Biochemist: The target is a membrane protein, or possibly one domain of it: MPGELTFSSSSLDVKSNFYEVLDSVSKVLKEYDKTDIFISGHTDNTGKDSYNMILSQDRAESVAKYLKSRGVQEDRIKSEGLGSQYPISSNSTSKGREDNRRVEIEIVAQKG

The starting design is a 76-residue minibinder: QSLSSSDLRVLVPLPPRSGTVSVRVSLQPVGEYREIGDDEIEELARDSPEERRIVEAYRELKRRLRELARRARRRR

The predicted pose of the binder on its target:
């Protein structure tokens, strides 16, 4: 169920161009290729839920396609849209809504 | 006996008008939304080849993103 995703001292906050970030991620994914990748798209709480599900799916798929174009194997990648179900910040503020409009990339080591 | 596992989670906000994003990177136990601390990270790196692989990927990603941030600041 929704929990607010929180970051601790292990977190890194980087300001950079969106695609330069994805390029860096793709290089790591190619170097550490015994991993699976799960990509989830997210929206803020404005608009209809059905639209937000579609939008978030499109966002997740776009990131997945970009990583594939940079050489990450398609069979390692799964993506889904989660709409506004899992906010990480307040939807009552402009900054919080901006934070909720995001893609999460989860990287998990393969067993074996 | 339970398996110890963690995932590398990268949170990338969608681009604002400027195209600049603030990215967050964390190690988290699979299925949980809590970060693990530095001592736990070191233990994970010793526990299994799978966990070492994820810790190494996490460290390399942080290194690359720090370099990227430094280049971006110089261009400002």
């Amino acid at each position: 169920m929704p929990g607010e995703l929180t970051f601790s001292s292990s977190s890194l906050d980087v300001k950079s161009n969106f695609y330069e970030v994805l390029d860096s991620v793709s290089k790591v994914l190619k170097e550490y290729d015994k991993t699976d990748i799960f990509i989830s798209g997210h929206t803020d709480n404005t608009g209809k839920d059905s639209y937000n599900m579609i939008l978030s799916q499109d966002r997740a798929e776009s990131v997945a396609k970009y990583l594939k174009s940079r050489g990450v194997q398609e069979d390692r990648i799964k993506s889904e849209g989660l709409g506004s179900q899992y906010p990480i910040s307040s939807n009552s503020t402009s900054k919080g809504r901006e934070d909720n409009r995001r893609v999460e990339i989860e990287i998990v080591a393969q067993k074996g | 006996q339970s398996l110890s596992s963690s995932d590398l989670r990268v949170l990338v906000p969608l681009p604002p008008r400027s195209g600049t994003v603030s990215v967050r990177v964390s190690l988290q136990p699979v299925g949980e939304y809590r970060e693990i601390g530095d001592d736990e990270i070191e233990e994970l790196a010793r526990d299994s080849p799978e966990e070492r692989r994820i810790v190494e990927a996490y460290r390399e990603l942080k290194r690359r993103l720090r370099e990227l941030a430094r280049r971006a600041r110089r261009r400002r």

Where do they meet?

Structural biologist: The binder's first strand pairs with the target strand around Val103 to Ile107, and its second with the target's Leu12 to Ser16. Its second helix lies along the target's Val21, Val25, Val28 and Tyr32. All structures and binding effects here are computed, not measured.

Biochemist: What does p.Val25Phe do to the binder?

Structural biologist: Predicted affinity decreases. Val25, in the second strand, makes a backbone hydrogen bond to the target's Leu12, whereas phenylalanine holds no lasting contact. The pose shifts, and binder Leu8 loses its bond to target Ile107. The ring may be too bulky for this strand arrangement.

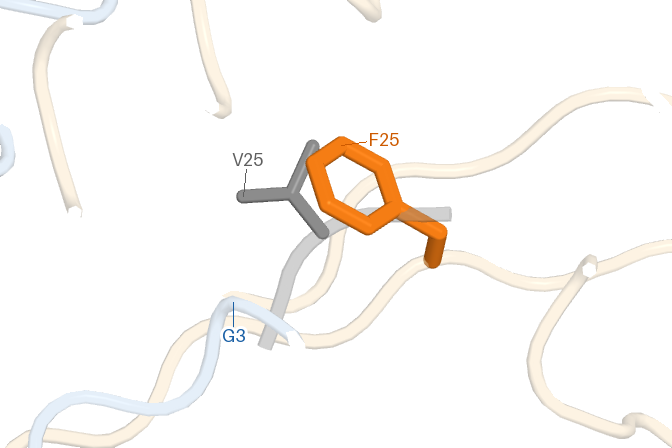
The p.Val25Phe replacement near target Gly3, with the old side chain gray, the new one orange and target residues blue. These views use one predicted model apiece and draw its polar contacts as dashes; the discussion ignores those that don't recur across predictions.

Biochemist: And p.Tyr33Lys + p.Glu50Asp + p.Ala57Gln + p.Leu61Val?

Structural biologist: Predicted affinity is far lower, and the binder cannot be placed reliably. Originally, its helix sets Glu50 against target Lys111, Ala57 against Tyr32, and Leu61 against Ser24, Val25 and Val28; loop residue Tyr33 has no persistent partner. Shortening Leu61 could weaken hydrophobic contact, but no replacement is isolated.

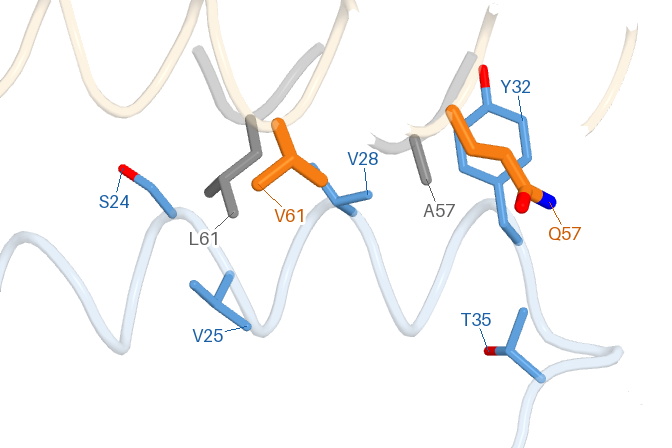
The p.Leu61Val and p.Ala57Gln replacements with target Ser24, Val25, Val28 and Tyr32.

Biochemist: What about p.Pro15Arg + p.Val21Leu + p.Ser22Val + p.Gly37Ser?

Structural biologist: This candidate is expected to be a much weaker binder. In the running best, strand residues Pro15 and Val21 touch target Phe18, while Val21 and Ser22 hydrogen-bond to target Ser16 and Asp13, respectively. The candidate sits differently, with none of its new residues steadily engaged. Which one is responsible is unclear.

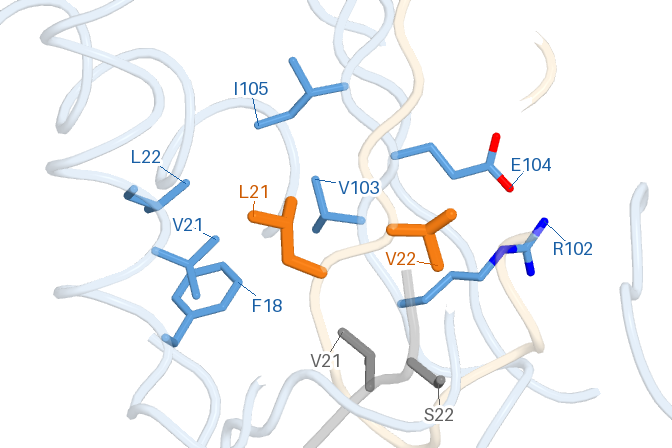
The p.Val21Leu and p.Ser22Val replacements near target Phe18, Val21 and Val103, with the old binder laid onto the new pose.

Biochemist: How does p.Ile41Leu + p.Ile54Trp + p.Leu68Phe + p.Arg75Asn fare?

Structural biologist: Predicted affinity decreases sharply, with no dependable pose. Binder Ile41 only grazes the target, but Ile54 rests against target Ile107, Val108 and Ala109, Leu68 against Ser16, Glu20 and Val21, and Arg75 forms a salt bridge with Glu20. The larger rings may crowd the helix interface, and asparagine lacks the charge for that bridge.

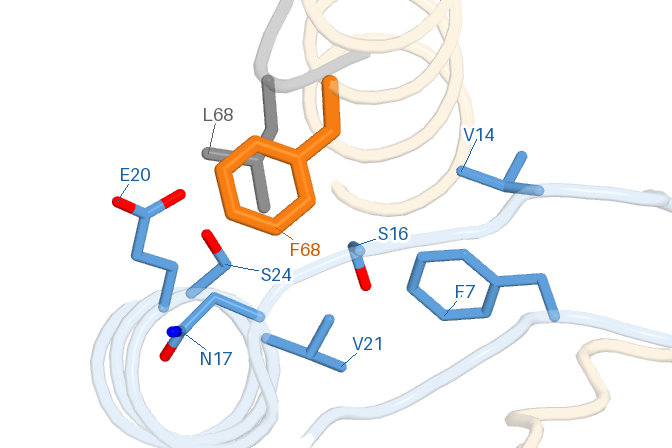
The p.Leu68Phe replacement with target Ser16, Glu20 and Val21.

Biochemist: What happens with p.Pro13Arg + p.Leu14Ile + p.Pro15Arg + p.Thr20Glu?

Structural biologist: Predicted affinity is higher, so this becomes the running best. Pro13 hardly reaches the target, but Arg13 forms a salt bridge with target Glu104, despite nearby Arg102. Position 15 trades target Phe18 for a salt bridge with Asp99. Ile14 now touches target Phe18 and Val21, while binder Glu20 leaves Thr20's partners, Lys15 and Ser16, and sits near the like-charged Asp99.

The first strand also slides by two residues: binder Val10, Val12 and Ile14 pair with target Ile107, Ile105 and Val103. Proline lacks a backbone NH, so removing it may help the strand form, though the credit belongs to the whole set.

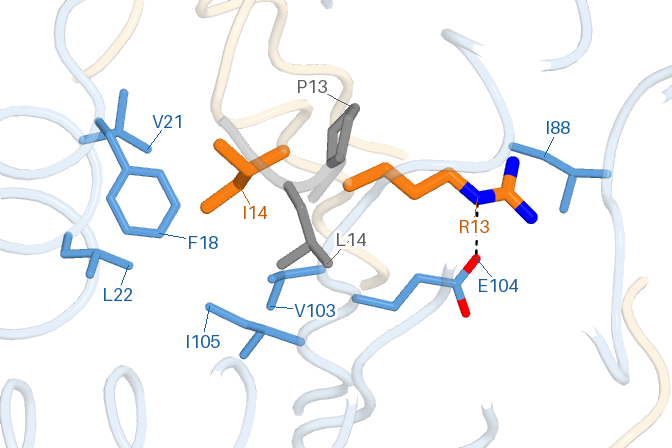
The p.Leu14Ile and p.Pro13Arg replacements with target Phe18, Val21, Ile88 and Glu104, with the old binder laid onto the new pose.

Biochemist: From there, p.Arg13Ala + p.Ile14Leu + p.Val21Ile + p.Lys62Arg?

Structural biologist: It scores below the running best in the predictions. Ala13 cannot bridge to target Glu104, while Leu14 keeps isoleucine's contacts. As the pose shifts, binder Ile21 loses valine's backbone bond to target Val14, and Arg62 loses lysine's contacts with target Ser9 and Leu12. Any of these losses could contribute.

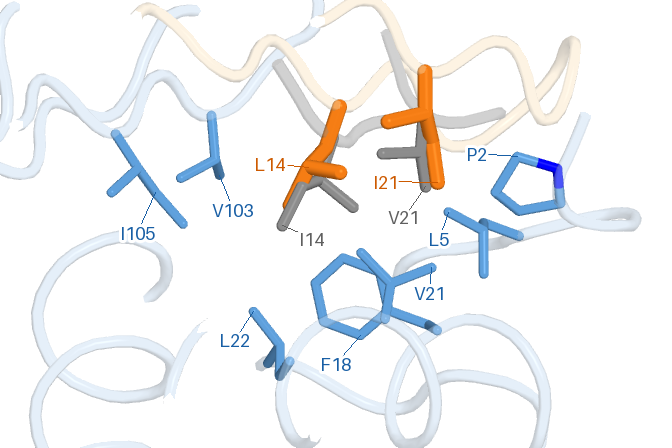
The p.Ile14Leu and p.Val21Ile replacements with target Phe18, Val21 and Val103.

Biochemist: And p.Leu61Tyr?

Structural biologist: Predicted affinity is much lower, and the placement becomes uncertain. Leu61 fits against Val25 and Val28 on the target helix. That nonpolar patch probably accommodates leucine better than a long ring with a hydroxyl.

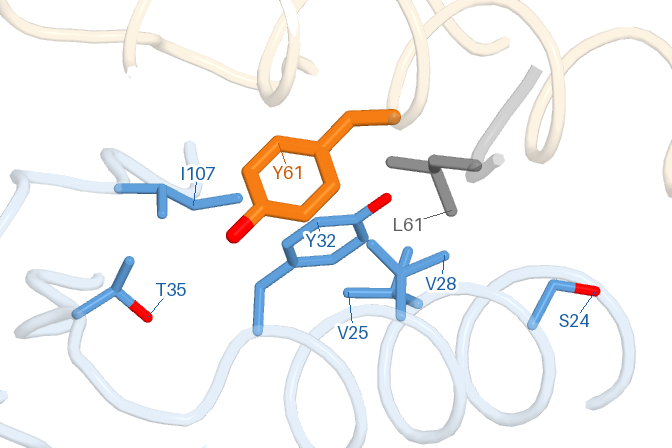
The p.Leu61Tyr replacement with target Val25, Val28 and Tyr32.

Biochemist: What comes of p.Arg24Tyr + p.Glu56Tyr + p.Ala57Glu + p.Ala69Val?

Structural biologist: A weaker binder is expected. In the second strand, Tyr24 gives up arginine's salt bridge to target Asp13. On the helix, Tyr56 loses target Tyr32, Glu57 only brushes it, and position 69 moves from target Val14 to Val21. The pose shifts, and the new contacts apparently do not repay the losses.

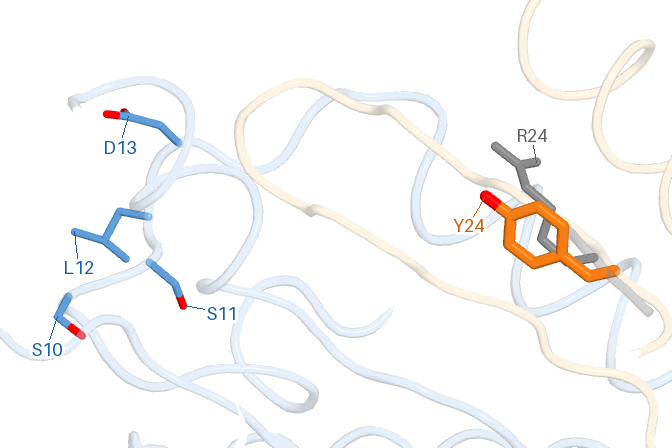
The p.Arg24Tyr replacement with target Ser11, Leu12 and Asp13.

Biochemist: What about p.Ile54Ser?

Structural biologist: Predicted affinity decreases steeply, and no trustworthy pose emerges. Ile54 covers target Ile107, Val108 and Ala109, a nonpolar surface that small, polar serine probably cannot bury. With the earlier tryptophan combination in mind, this suggests a need for a medium-sized hydrophobic side chain.

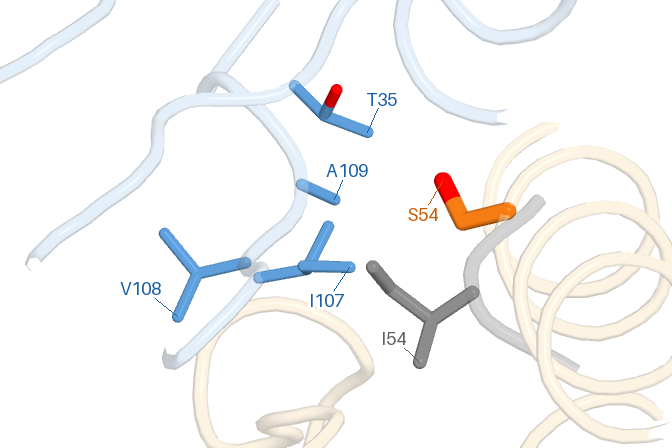
The p.Ile54Ser replacement with target Ile107, Val108 and Ala109, with the variant laid onto the earlier design's pose.

Biochemist: And p.Val21Leu by itself?

Structural biologist: Predicted affinity increases greatly, making this the running best. Binder Val21 bonds to the backbone of target Val14 and touches Val14 and Val21. Leu21 instead bonds to the backbone of target Phe7 and nestles among Phe7, Asn17 and Phe18. The pose shifts, with binder Gly19 pairing with target Ser9 and Arg15 gaining a salt bridge to Glu4.

Leucine branches farther from the backbone than valine or isoleucine, which may suit this aromatic pocket. The same replacement appears in an earlier, much lower-ranked combination, so its benefit seems to depend on the surrounding sequence.

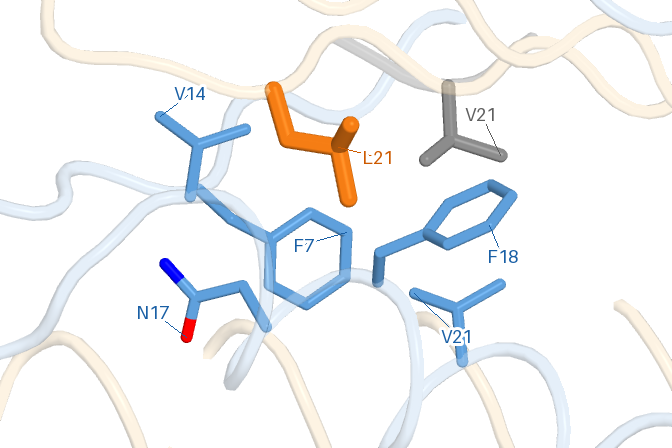
The p.Val21Leu replacement with target Phe7, Asn17 and Phe18, with the old binder laid onto the new pose.

Biochemist: How does p.Asp7Trp + p.Arg9Asn + p.Arg15Ala + p.Pro16Trp compare?

Structural biologist: Predicted affinity is lower. Salt bridges disappear along the first strand and the loop before it: binder Asp7 to target Lys111, Arg9 to Glu106, and Arg15 to Glu4 and Asp99. Asn9 still hydrogen-bonds to target Glu106, Trp7 touches Lys111, and Trp16 reaches Phe18 and Val103, but these probably cannot make up for the charge pairing.

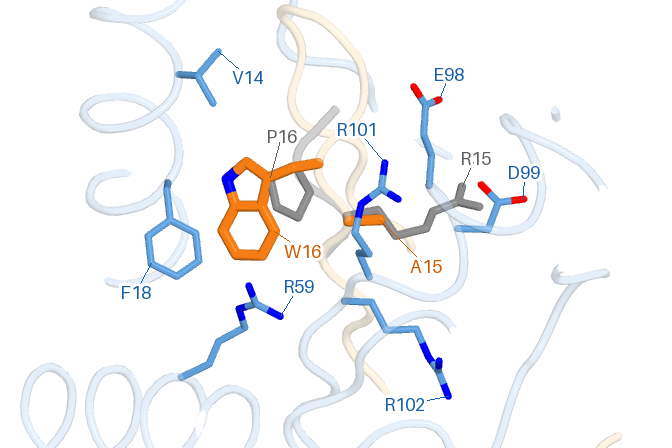
The p.Arg15Ala and p.Pro16Trp replacements with target Phe18, Asp99 and Arg102.

Biochemist: And p.Leu11Tyr + p.Tyr33Asn + p.Ala57Trp + p.Arg75Tyr?

Structural biologist: The predictions score it below the running best. Trp57 extends beyond target Tyr32 to Thr35 and Ile107 through Ala109, and Tyr11 gains a hydrogen bond to target Glu104 while leaving Glu106. However, binder positions 13 and 33 lose their polar links to Glu104, and position 75 its salt bridge to Glu20. Those losses may outweigh the added surface.

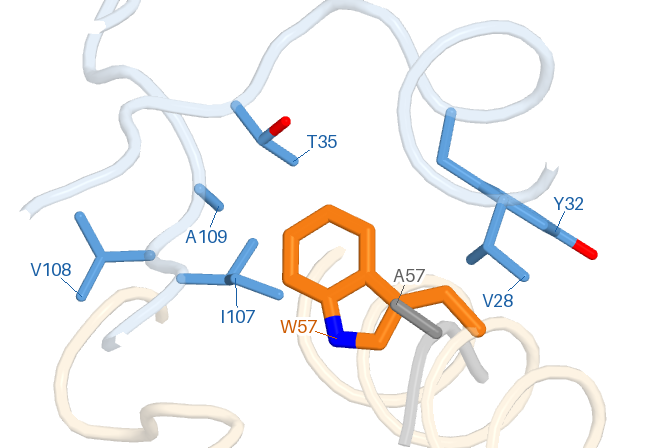
The p.Ala57Trp replacement with target Tyr32, Thr35 and Ile107.

Biochemist: What does p.Leu65Gly do?

Structural biologist: The candidate is expected to be a far weaker binder. Helix residue Leu65 leans on target Val21, and glycine leaves that contact empty. The Arg15 bridge to target Glu4 and Gly19 bond to Ser9 also disappear. Glycine probably both leaves a cavity and loosens the helix.

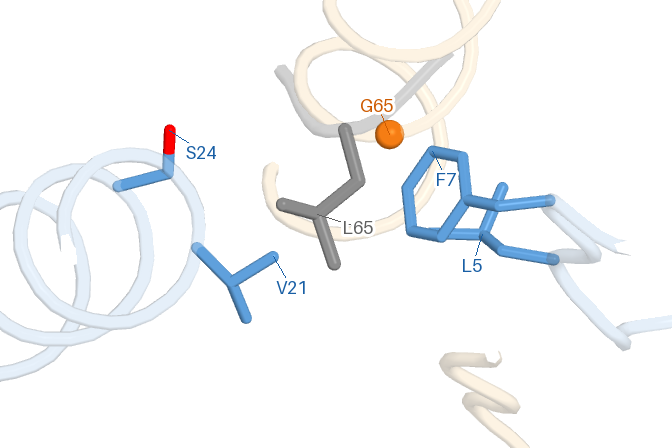
The p.Leu65Gly replacement with target Leu5, Phe7, Val21 and Ser24.

Biochemist: What about p.Leu3Tyr?

Structural biologist: Predicted affinity is about the same, so the running best stays. Leu3, in the binder's N-terminal tail, has no regular partner. Tyrosine reaches target Phe38, but this peripheral contact seems to add little.

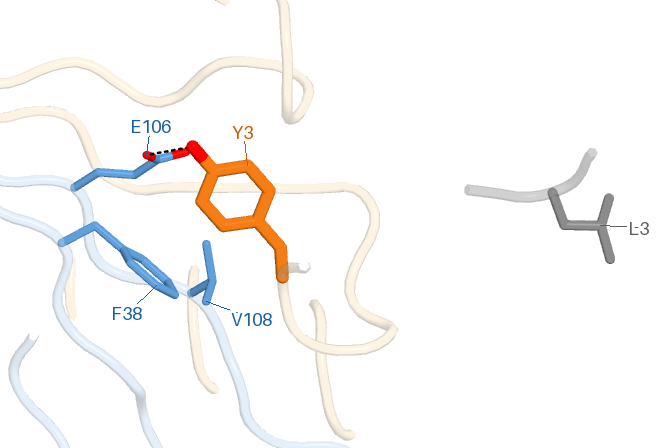
The p.Leu3Tyr replacement with target Phe38, with the old binder laid onto the new pose.

Biochemist: And p.Glu56Arg?

Structural biologist: It scores roughly level in the predictions and is not kept. Both helix side chains lie against target Tyr32, so their aliphatic stems may matter more than their charge.

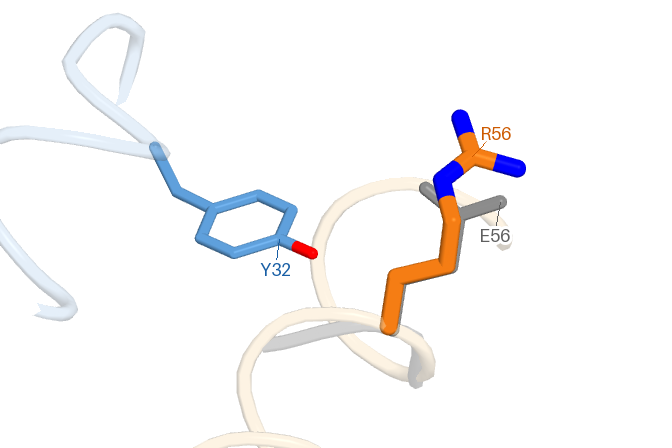
The p.Glu56Arg replacement with target Tyr32.

Biochemist: How about p.Arg66Lys?

Structural biologist: Predicted affinity is essentially unchanged, and Arg66 stays. Either residue touches target Leu5 from the binder helix, and lysine preserves the positive charge and much of the reach.

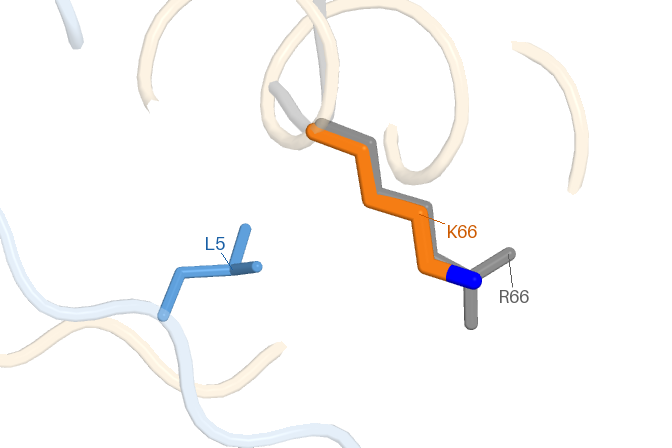
The p.Arg66Lys replacement with target Leu5.

Biochemist: And p.Leu65Phe?

Structural biologist: A similarly strong binder is expected, so Leu65 remains. Phenylalanine keeps target Val21 and adds Ser24 and Val25, while binder Tyr33 loses its hydrogen bond to target Glu104. Taken with the glycine result, this position seems to need hydrophobic bulk but tolerate different shapes.

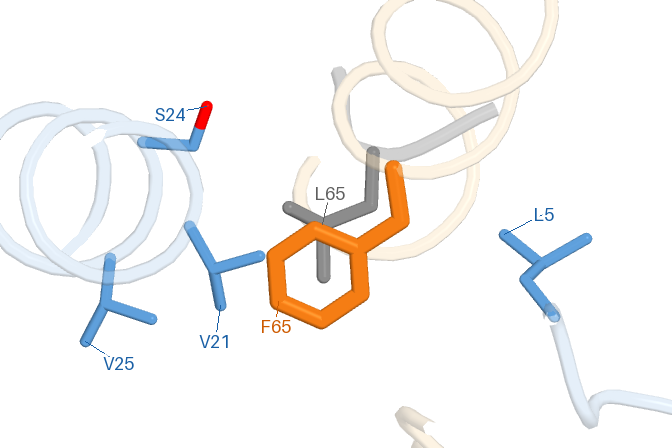
The p.Leu65Phe replacement with target Val21, Ser24 and Val25.

Biochemist: Which design is best overall?

Structural biologist: The one carrying p.Pro13Arg + p.Leu14Ile + p.Pro15Arg + p.Thr20Glu + p.Val21Leu. Its predicted affinity is far higher than the starting design's, and its interface is modelled with confidence. Its sequence is: QSLSSSDLRVLVRIRPRSGELSVRVSLQPVGEYREIGDDEIEELARDSPEERRIVEAYRELKRRLRELARRARRRR

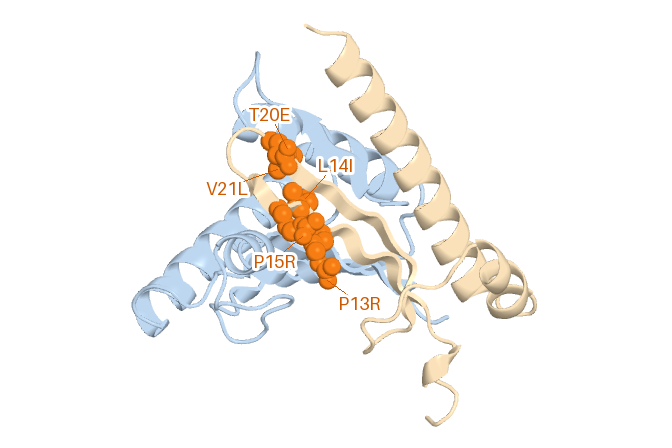
The whole final complex, with the target pale blue, the binder pale orange and side chains that differ from the start as orange spheres.

Biochemist: So what does this target want from a binder?

Structural biologist: The predictions favor backbone pairing along two target strands, Val103 to Ile107 and Leu5 to Ser9, with binder Ile14 and Leu21 against target Phe18 and Leu21 also against Phe7. They favor arginines at binder positions 9, 13 and 15, facing target Glu106, Glu104, Asp99 and Glu4, although that evidence comes from combined replacements.

On the binder helix, they favor isoleucine at 54 against target Ile107 to Ala109, leucine at 61 against Val25 and Val28, and leucine or phenylalanine at 65 against Val21. Binder positions 3, 56 and 66 tolerate the replacements tried. Avoid serine at 54, glycine at 65, tyrosine at 61 and, at least in the starting pose, phenylalanine at 25, and be wary of trading salt bridges for aromatic bulk.